Mutating a nanobody against a VOC domain protein

The target was a VOC domain-containing protein from Actinomycetota: MGNPIVHFELMVTDPAKAKGFYTKVFDWTIEESSMPGYSMITTGTPPAGGMMAKPEMAPMSALNTYFGVDDVDATLAKAVAAGATTIAPKMEIPGMGYWAMFTDPDGIPIGIFQGQ

The starting nanobody, numbered sequentially along its chain: QVQLQESGGGLVQAGGSLRLSCAVSGIKFSMSDFYWYRQAPGKQRELVAIINPIGITAYADSAKGRFTISRDNTKNTVYLQMDNLKPEDTAVYYCNAWYQSGEYWGQGTQVTVSS

Predicted structure:
């Protein structure tokens, strides 16, 4: 059935300013989530997203996407064989599943999520 | 066919707690977004809480600090824990799911909070 986007993530320099910008431009709802420092974005229909301050180590602001997959390890292996570089190995989200992240051959960060 | 079945509603005294459940079948639970809505008599249906596939949650102002949405992917069930209930929380509570481009609704469960 494909590998749909299940989550997106805005990493921004100033979350309060970004919230002001996006709620002015779009009919979005941006509210603090139960996770400190992480807001949830709803755009009208899923996928929902998140907003956080970019890590100091990150060179620039970003819009990351996460694709649903059946098996994070298998997908990572396939991506690396096709020229990707692993950024984050399989990591658990307790009770929800697993995620990982790689850069494609052009350097674009790609997230993947296995639910369980 | 997709089924969302709410349960756990009932009559409770103000200040009390209830836990609503929504059992889900017919869609890929782990890739679905889930919402709780409520509708009080004479009012429009309003959003209460959201949980996405990776477990990020958000709440309406009326629910913050008192209600907790959660999901159990092993039981294909979404929960709404409601604490410190108030008479204004009296409503029919609905489970809502999105999977791919489809939207699905449960039949609702009545919550009545007496003073």
């Amino acid at each position: 059935m494909g590998n749909p986007i299940v989550h997106f993530e805005l990493m921004v320099t100033d979350p309060a300013k970004a919230k002001g910008f996006y709620t002015k431009v779009f009919d979005w709802t941006i509210e603090e989530s139960s996770m400190p420092g992480y807001s949830m974005i709803t755009t009208g229909t899923p996928p929902a997203g998140g907003m956080m301050a970019k890590p100091e180590m990150a060179p620039m602001s970003a819009l990351n996407t996460y694709f649903g997959v059946d098996d994070v390890d298998a997908t990572l292996a396939k991506a690396v064989a096709a020229g990707a570089t692993t950024i984050a190995p399989k990591m658990e989200i307790p009770g929800m599943g697993y995620w990982a992240m790689f850069t494609d051959p052009d350097g674009i960060p790609i997230g993947i999520f296995q639910g369980q | 066919q997709v089924q969302l079945q709410e349960s756990g509603g009932g009559l409770v005294q103000a200040g009390g707690s209830l836990r609503l459940s929504c059992a889900v079948s017919g869609i890929k639970f782990s890739m679905s977004d889930f919402y709780w809505y409520r509708q009080a008599p004479g009012k429009q249906r309003e959003l209460v809480a959201i949980i996405n596939p990776i477990g990020i949650t958000a709440y309406a102002d009326s629910a913050k600090g008192r209600f907790t949405i959660s999901r159990d992917n092993t039981k294909n069930t979404v929960y709404l824990q409601m604490d410190n209930l108030k008479p204004e929380d009296t409503a029919v509570y609905y489970c809502n799911a999105w999977y791919q481009s489809g939207e699905y609704w449960g039949q609702g469960t009545q919550v009545t909070v007496s003073s």

Every structure and binding outcome here is an in silico prediction, not a measurement.

Round one changed the nanobody's methionine 31 to tyrosine and glycine 55 to alanine. Met31, in CDR1, rested against target Gly68 and Phe113, while Gly55, in CDR2, grazed target Met96. Predicted binding was sharply reduced, and no reliable pose emerged. Either larger side chain might have crowded the interface.

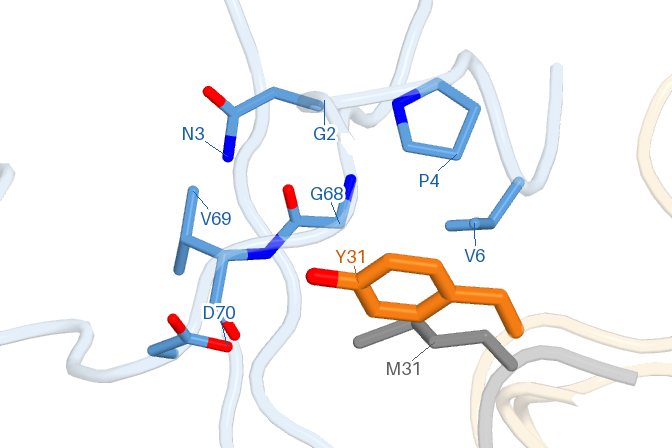
Methionine 31 (gray) to tyrosine (orange), with target residues including Val6 and Gly68 in blue. The close-ups each come from a single predicted structure, whose polar contacts are dashed; the discussion ignores those that don't recur across predictions.

Round two took isoleucine 54 to leucine, at a CDR2 position touching target His7 and Phe113. The calculation favored it, making this the parent. Leucine kept those contacts and reached target Ile93, probably because branching farther from the backbone suited this largely hydrophobic patch.

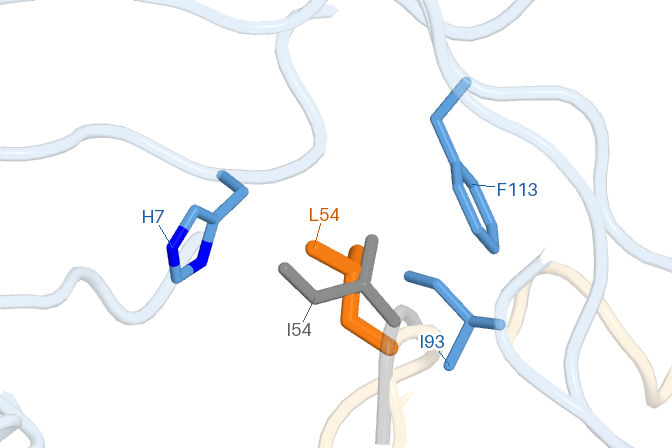
Isoleucine 54 to leucine, with target His7, Ile93 and Phe113.

Next came threonine 57 to serine in CDR2. In the parent, Thr57 only brushed target residues 32 to 34 and Met40. Predicted binding improved, and the mutation was kept. Ser57 hydrogen-bonded to target Ser34, including backbone to backbone, and neighboring Ile56 gained contact with target Met35. Losing a methyl group may have let the chains approach more closely.

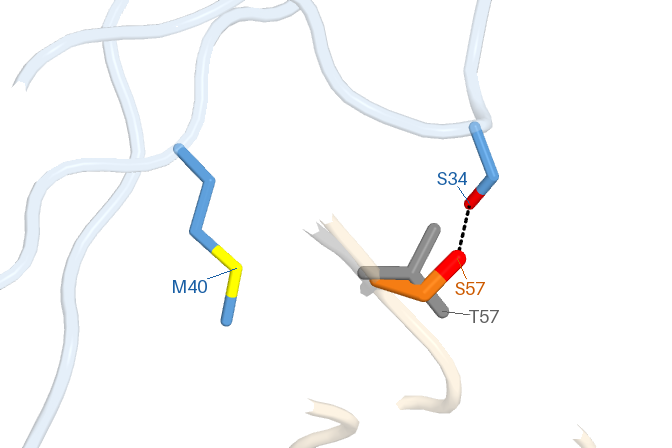
Threonine 57 to serine, with target Ser34 and Met40.

Round four changed tryptophan 98 to phenylalanine in CDR3, where the indole lay against target Thr45 and Pro46. This was predicted to destabilize the complex and was dropped. Phenylalanine touched the same residues, so the contacts offer little explanation, though a smaller ring may cover this loop less well.

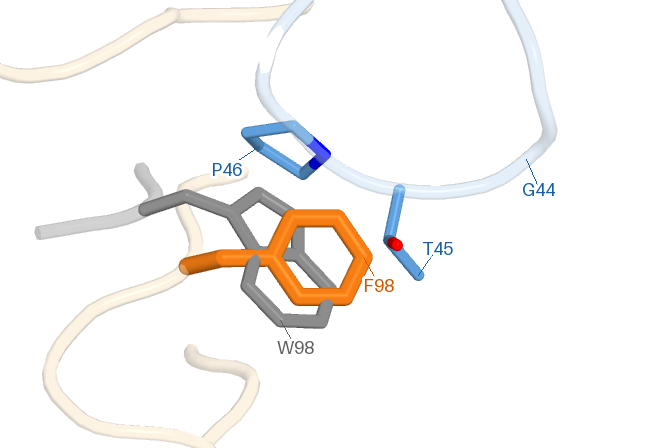
Tryptophan 98 to phenylalanine, with target Thr45 and Pro46.

Proline 53 to leucine followed, at a CDR2 site that skimmed target Met96 and Phe113. The calculation disfavored it. Leucine packed against target Val6 and Phe113, but nanobody Asn52 lost its hydrogen bond to target His7, and Asp33 left target Pro46. Proline's rigidity may have kept its neighbors in position.

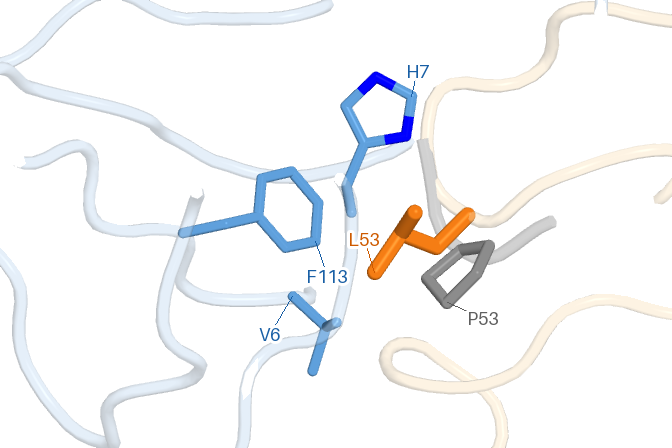
Proline 53 to leucine, with target Val6, His7 and Phe113.

Round six changed aspartate 33 to leucine in CDR1, where Asp33 leaned on target Pro46. By the model, this variant was far less likely to bind. Without a dependable pose, the cause remained unclear.

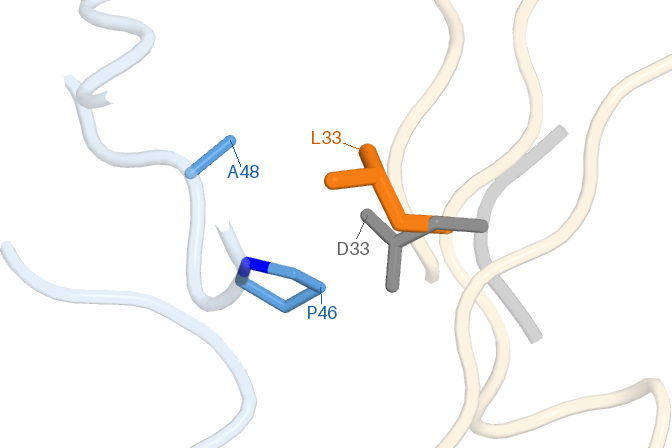
Aspartate 33 to leucine, with target Pro46 and Ala48.

Round seven revisited that Pro46 contact with aspartate 33 to methionine. The mutation was predicted to impair binding severely. Methionine touched target Pro46 and Ala48, but the salt bridge from framework Lys64 to target Glu31 disappeared, hinting that the nanobody had shifted.

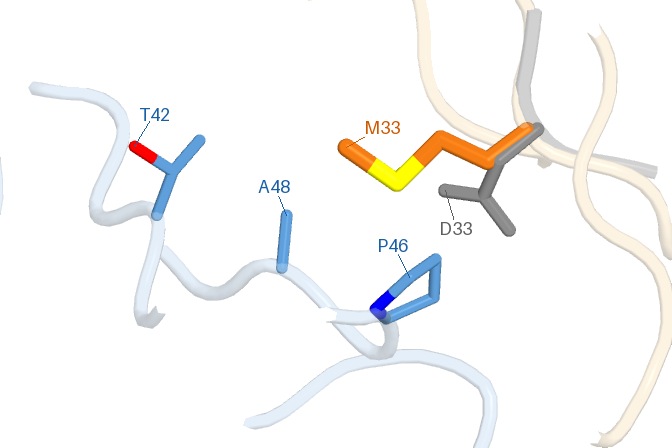
Aspartate 33 to methionine, with target Thr42, Pro46 and Ala48.

Round eight tried tyrosine 35 to methionine, at another CDR1 position against target Pro46. Predicted binding was essentially unchanged, and the parent stayed. Methionine made only glancing contact with the proline, suggesting that the ring contributed little there.

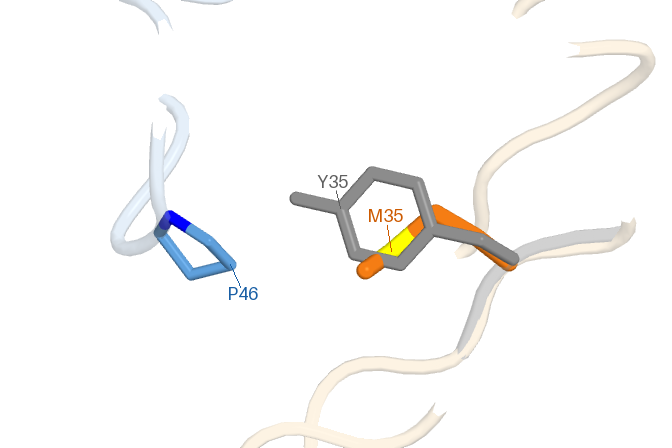
Tyrosine 35 to methionine, with target Pro46.

Round nine paired aspartate 33 to tryptophan with isoleucine 56 to methionine. Asp33 touched target Pro46, and Ile56, in CDR2, sat against target Met35, Tyr38 and Met40. The calculation strongly disfavored the pair and gave no trustworthy pose. Earlier results made position 33 a suspect, but neither mutation was tested alone.

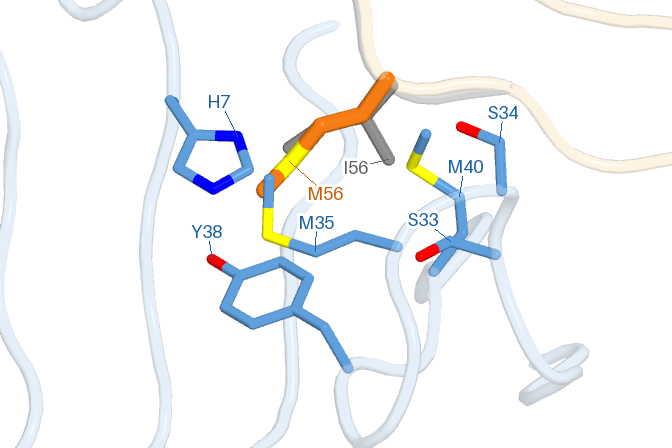
Isoleucine 56 to methionine, with target Met35, Tyr38 and Met40.

Round ten combined methionine 31 to alanine with tyrosine 35 to phenylalanine, altering the contacts with target Gly68 and Phe113 and with target Pro46, respectively. The pair was predicted to destabilize the complex greatly, and its pose was uncertain. Since position 35 had tolerated methionine, lost packing at 31 seemed the likelier, though unproven, cause.

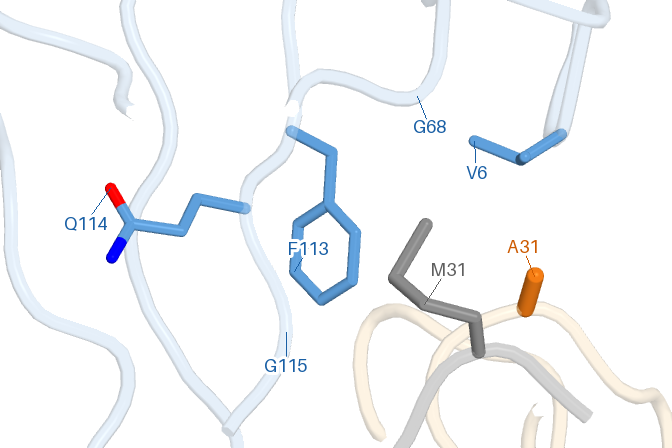
Methionine 31 to alanine, with target Gly68, Phe113 and Gln114.

Round eleven changed proline 53 to lysine, returning to the light contact with target Met96 and Phe113. Predicted binding was reduced. Lysine hydrogen-bonded to the backbone of target Val6 and packed against Val6 and Phe113. As with leucine, however, Asn52 lost target His7 and Asp33 lost target Pro46, again suggesting a structural role for proline.

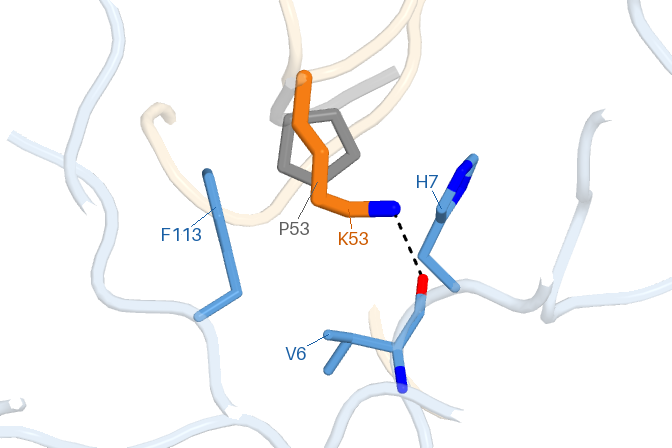
Proline 53 to lysine, with target Val6, His7 and Phe113.

Round twelve took alanine 58 to threonine in CDR2, beside target Met40. This was predicted to stabilize the complex and became the parent. Threonine retained Met40 and hydrogen-bonded to the backbone of target Glu32, while framework Asp61 no longer sat close to target Glu31. Both the new bond and reduced charge repulsion could have helped.

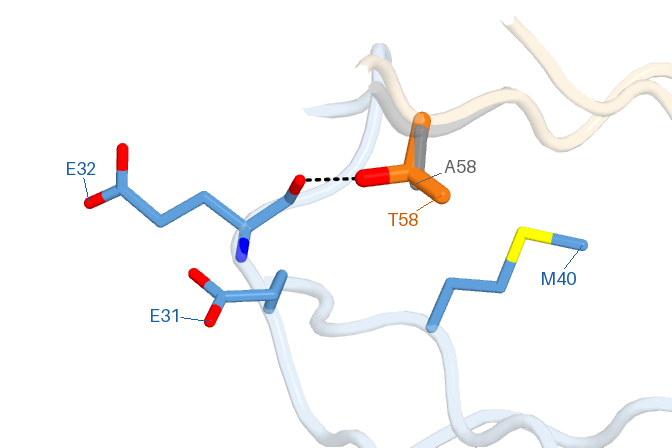
Alanine 58 to threonine, with target Glu31, Glu32 and Met40.

Round thirteen joined aspartate 33 to tyrosine with asparagine 52 to valine. Asp33 touched target Pro46, while Asn52, in CDR2, hydrogen-bonded to target His7 and contacted Met40. The model rated binding about equally likely, so the parent stood. Tyrosine packed along target residues 46 to 48 and hydrogen-bonded to the backbone at Val6 and Ala48, whereas valine kept only Met40. Gains and losses may have canceled, and size alone evidently did not explain the earlier results at 33.

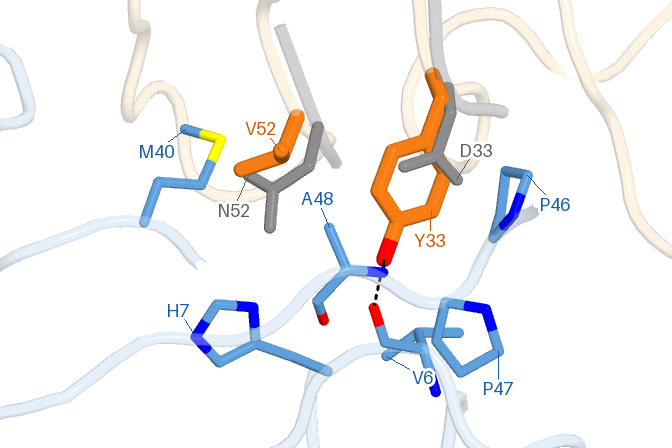
Aspartate 33 to tyrosine and asparagine 52 to valine, with target Val6, His7, Met40, Pro46 and Ala48.

Round fourteen changed glutamine 100 to glutamate in CDR3, where Gln100 hydrogen-bonded to the backbone of target Met1. The mutation was predicted to impair binding and was set aside. Glutamate scarcely reached Met1, perhaps because its carboxylate could not donate a hydrogen bond as the amide could. Nanobody Met31 also lost contact with target Phe113 and Gln114.

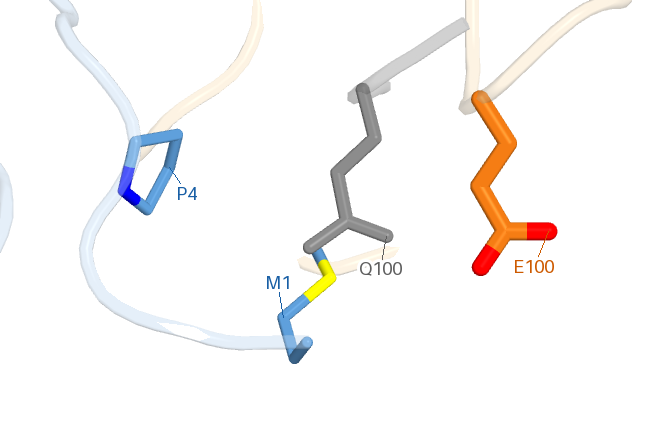
Glutamine 100 to glutamate, with target Met1 and Pro4.

Round fifteen brought isoleucine 56 to threonine and serine 57 to aspartate. Ile56 lay against target Met35, Tyr38 and Met40, and Ser57 hydrogen-bonded to target Ser34. The calculation favored the pair, which became the parent. Thr56 kept Tyr38 and Met40 but not Met35. Asp57 gave up the backbone-to-backbone bond, yet packed against Ser34 and hydrogen-bonded to it, including its backbone. A carboxylate may make a good acceptor here, though neither mutation could be credited separately.

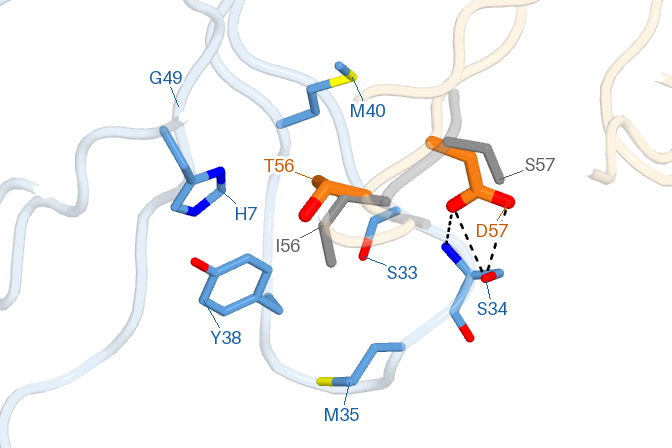
Isoleucine 56 to threonine and serine 57 to aspartate, with target Ser34, Met35, Tyr38 and Met40.

Round sixteen changed asparagine 52 to tyrosine and glycine 55 to isoleucine. Asn52 engaged target His7 and Met40, and Gly55 just reached target Met96. Predicted binding was greatly reduced, with no credible pose. Either bulky replacement might have clashed, or the loop may have needed glycine's flexibility.

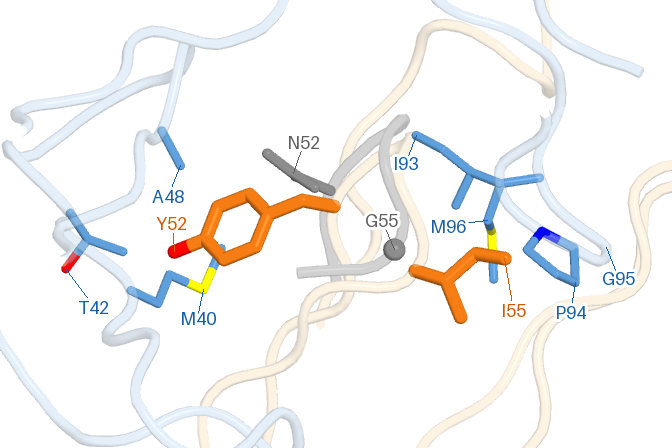
Asparagine 52 to tyrosine and glycine 55 to isoleucine, laid onto the parent's pose, with target Met40, Ile93 and Met96.

The best design was that of round fifteen, carrying Leu54, Thr56, Asp57 and Thr58. It had a confidently modelled interface and was predicted to bind far better than the starting nanobody.

Its sequence: QVQLQESGGGLVQAGGSLRLSCAVSGIKFSMSDFYWYRQAPGKQRELVAIINPLGTDTYADSAKGRFTISRDNTKNTVYLQMDNLKPEDTAVYYCNAWYQSGEYWGQGTQVTVSS

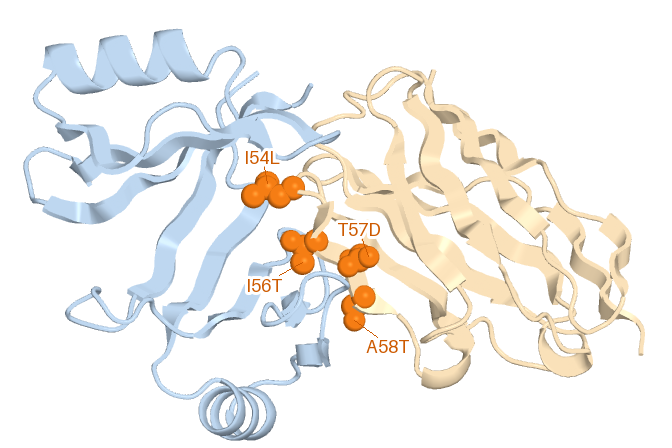
The final complex, with the target pale blue, the nanobody pale orange and the mutated side chains as orange spheres.

Against this target, the predictions favor an interface centered on CDR2. That means leucine at 54 against target His7, Ile93 and Phe113, and short polar side chains at 56 to 58 that pack around target Tyr38 and Met40 and hydrogen-bond to Ser34 and Glu32. They also favor keeping the rigid Pro53, the broad Trp98 ring over target Thr45 and Pro46, and the neutral Gln100 amide near target Met1. Nanobody Lys28 and Lys64, never mutated, supply modelled salt bridges to target Asp70 and Glu31.

The predictions argue against leucine or methionine at 33, leucine or lysine at 53, phenylalanine at 98 and glutamate at 100. They also lean toward retaining Met31 and Gly55, although those positions were only changed alongside others. Extra contacts alone were a poor guide, since several disfavored mutations gained them while disturbing others nearby.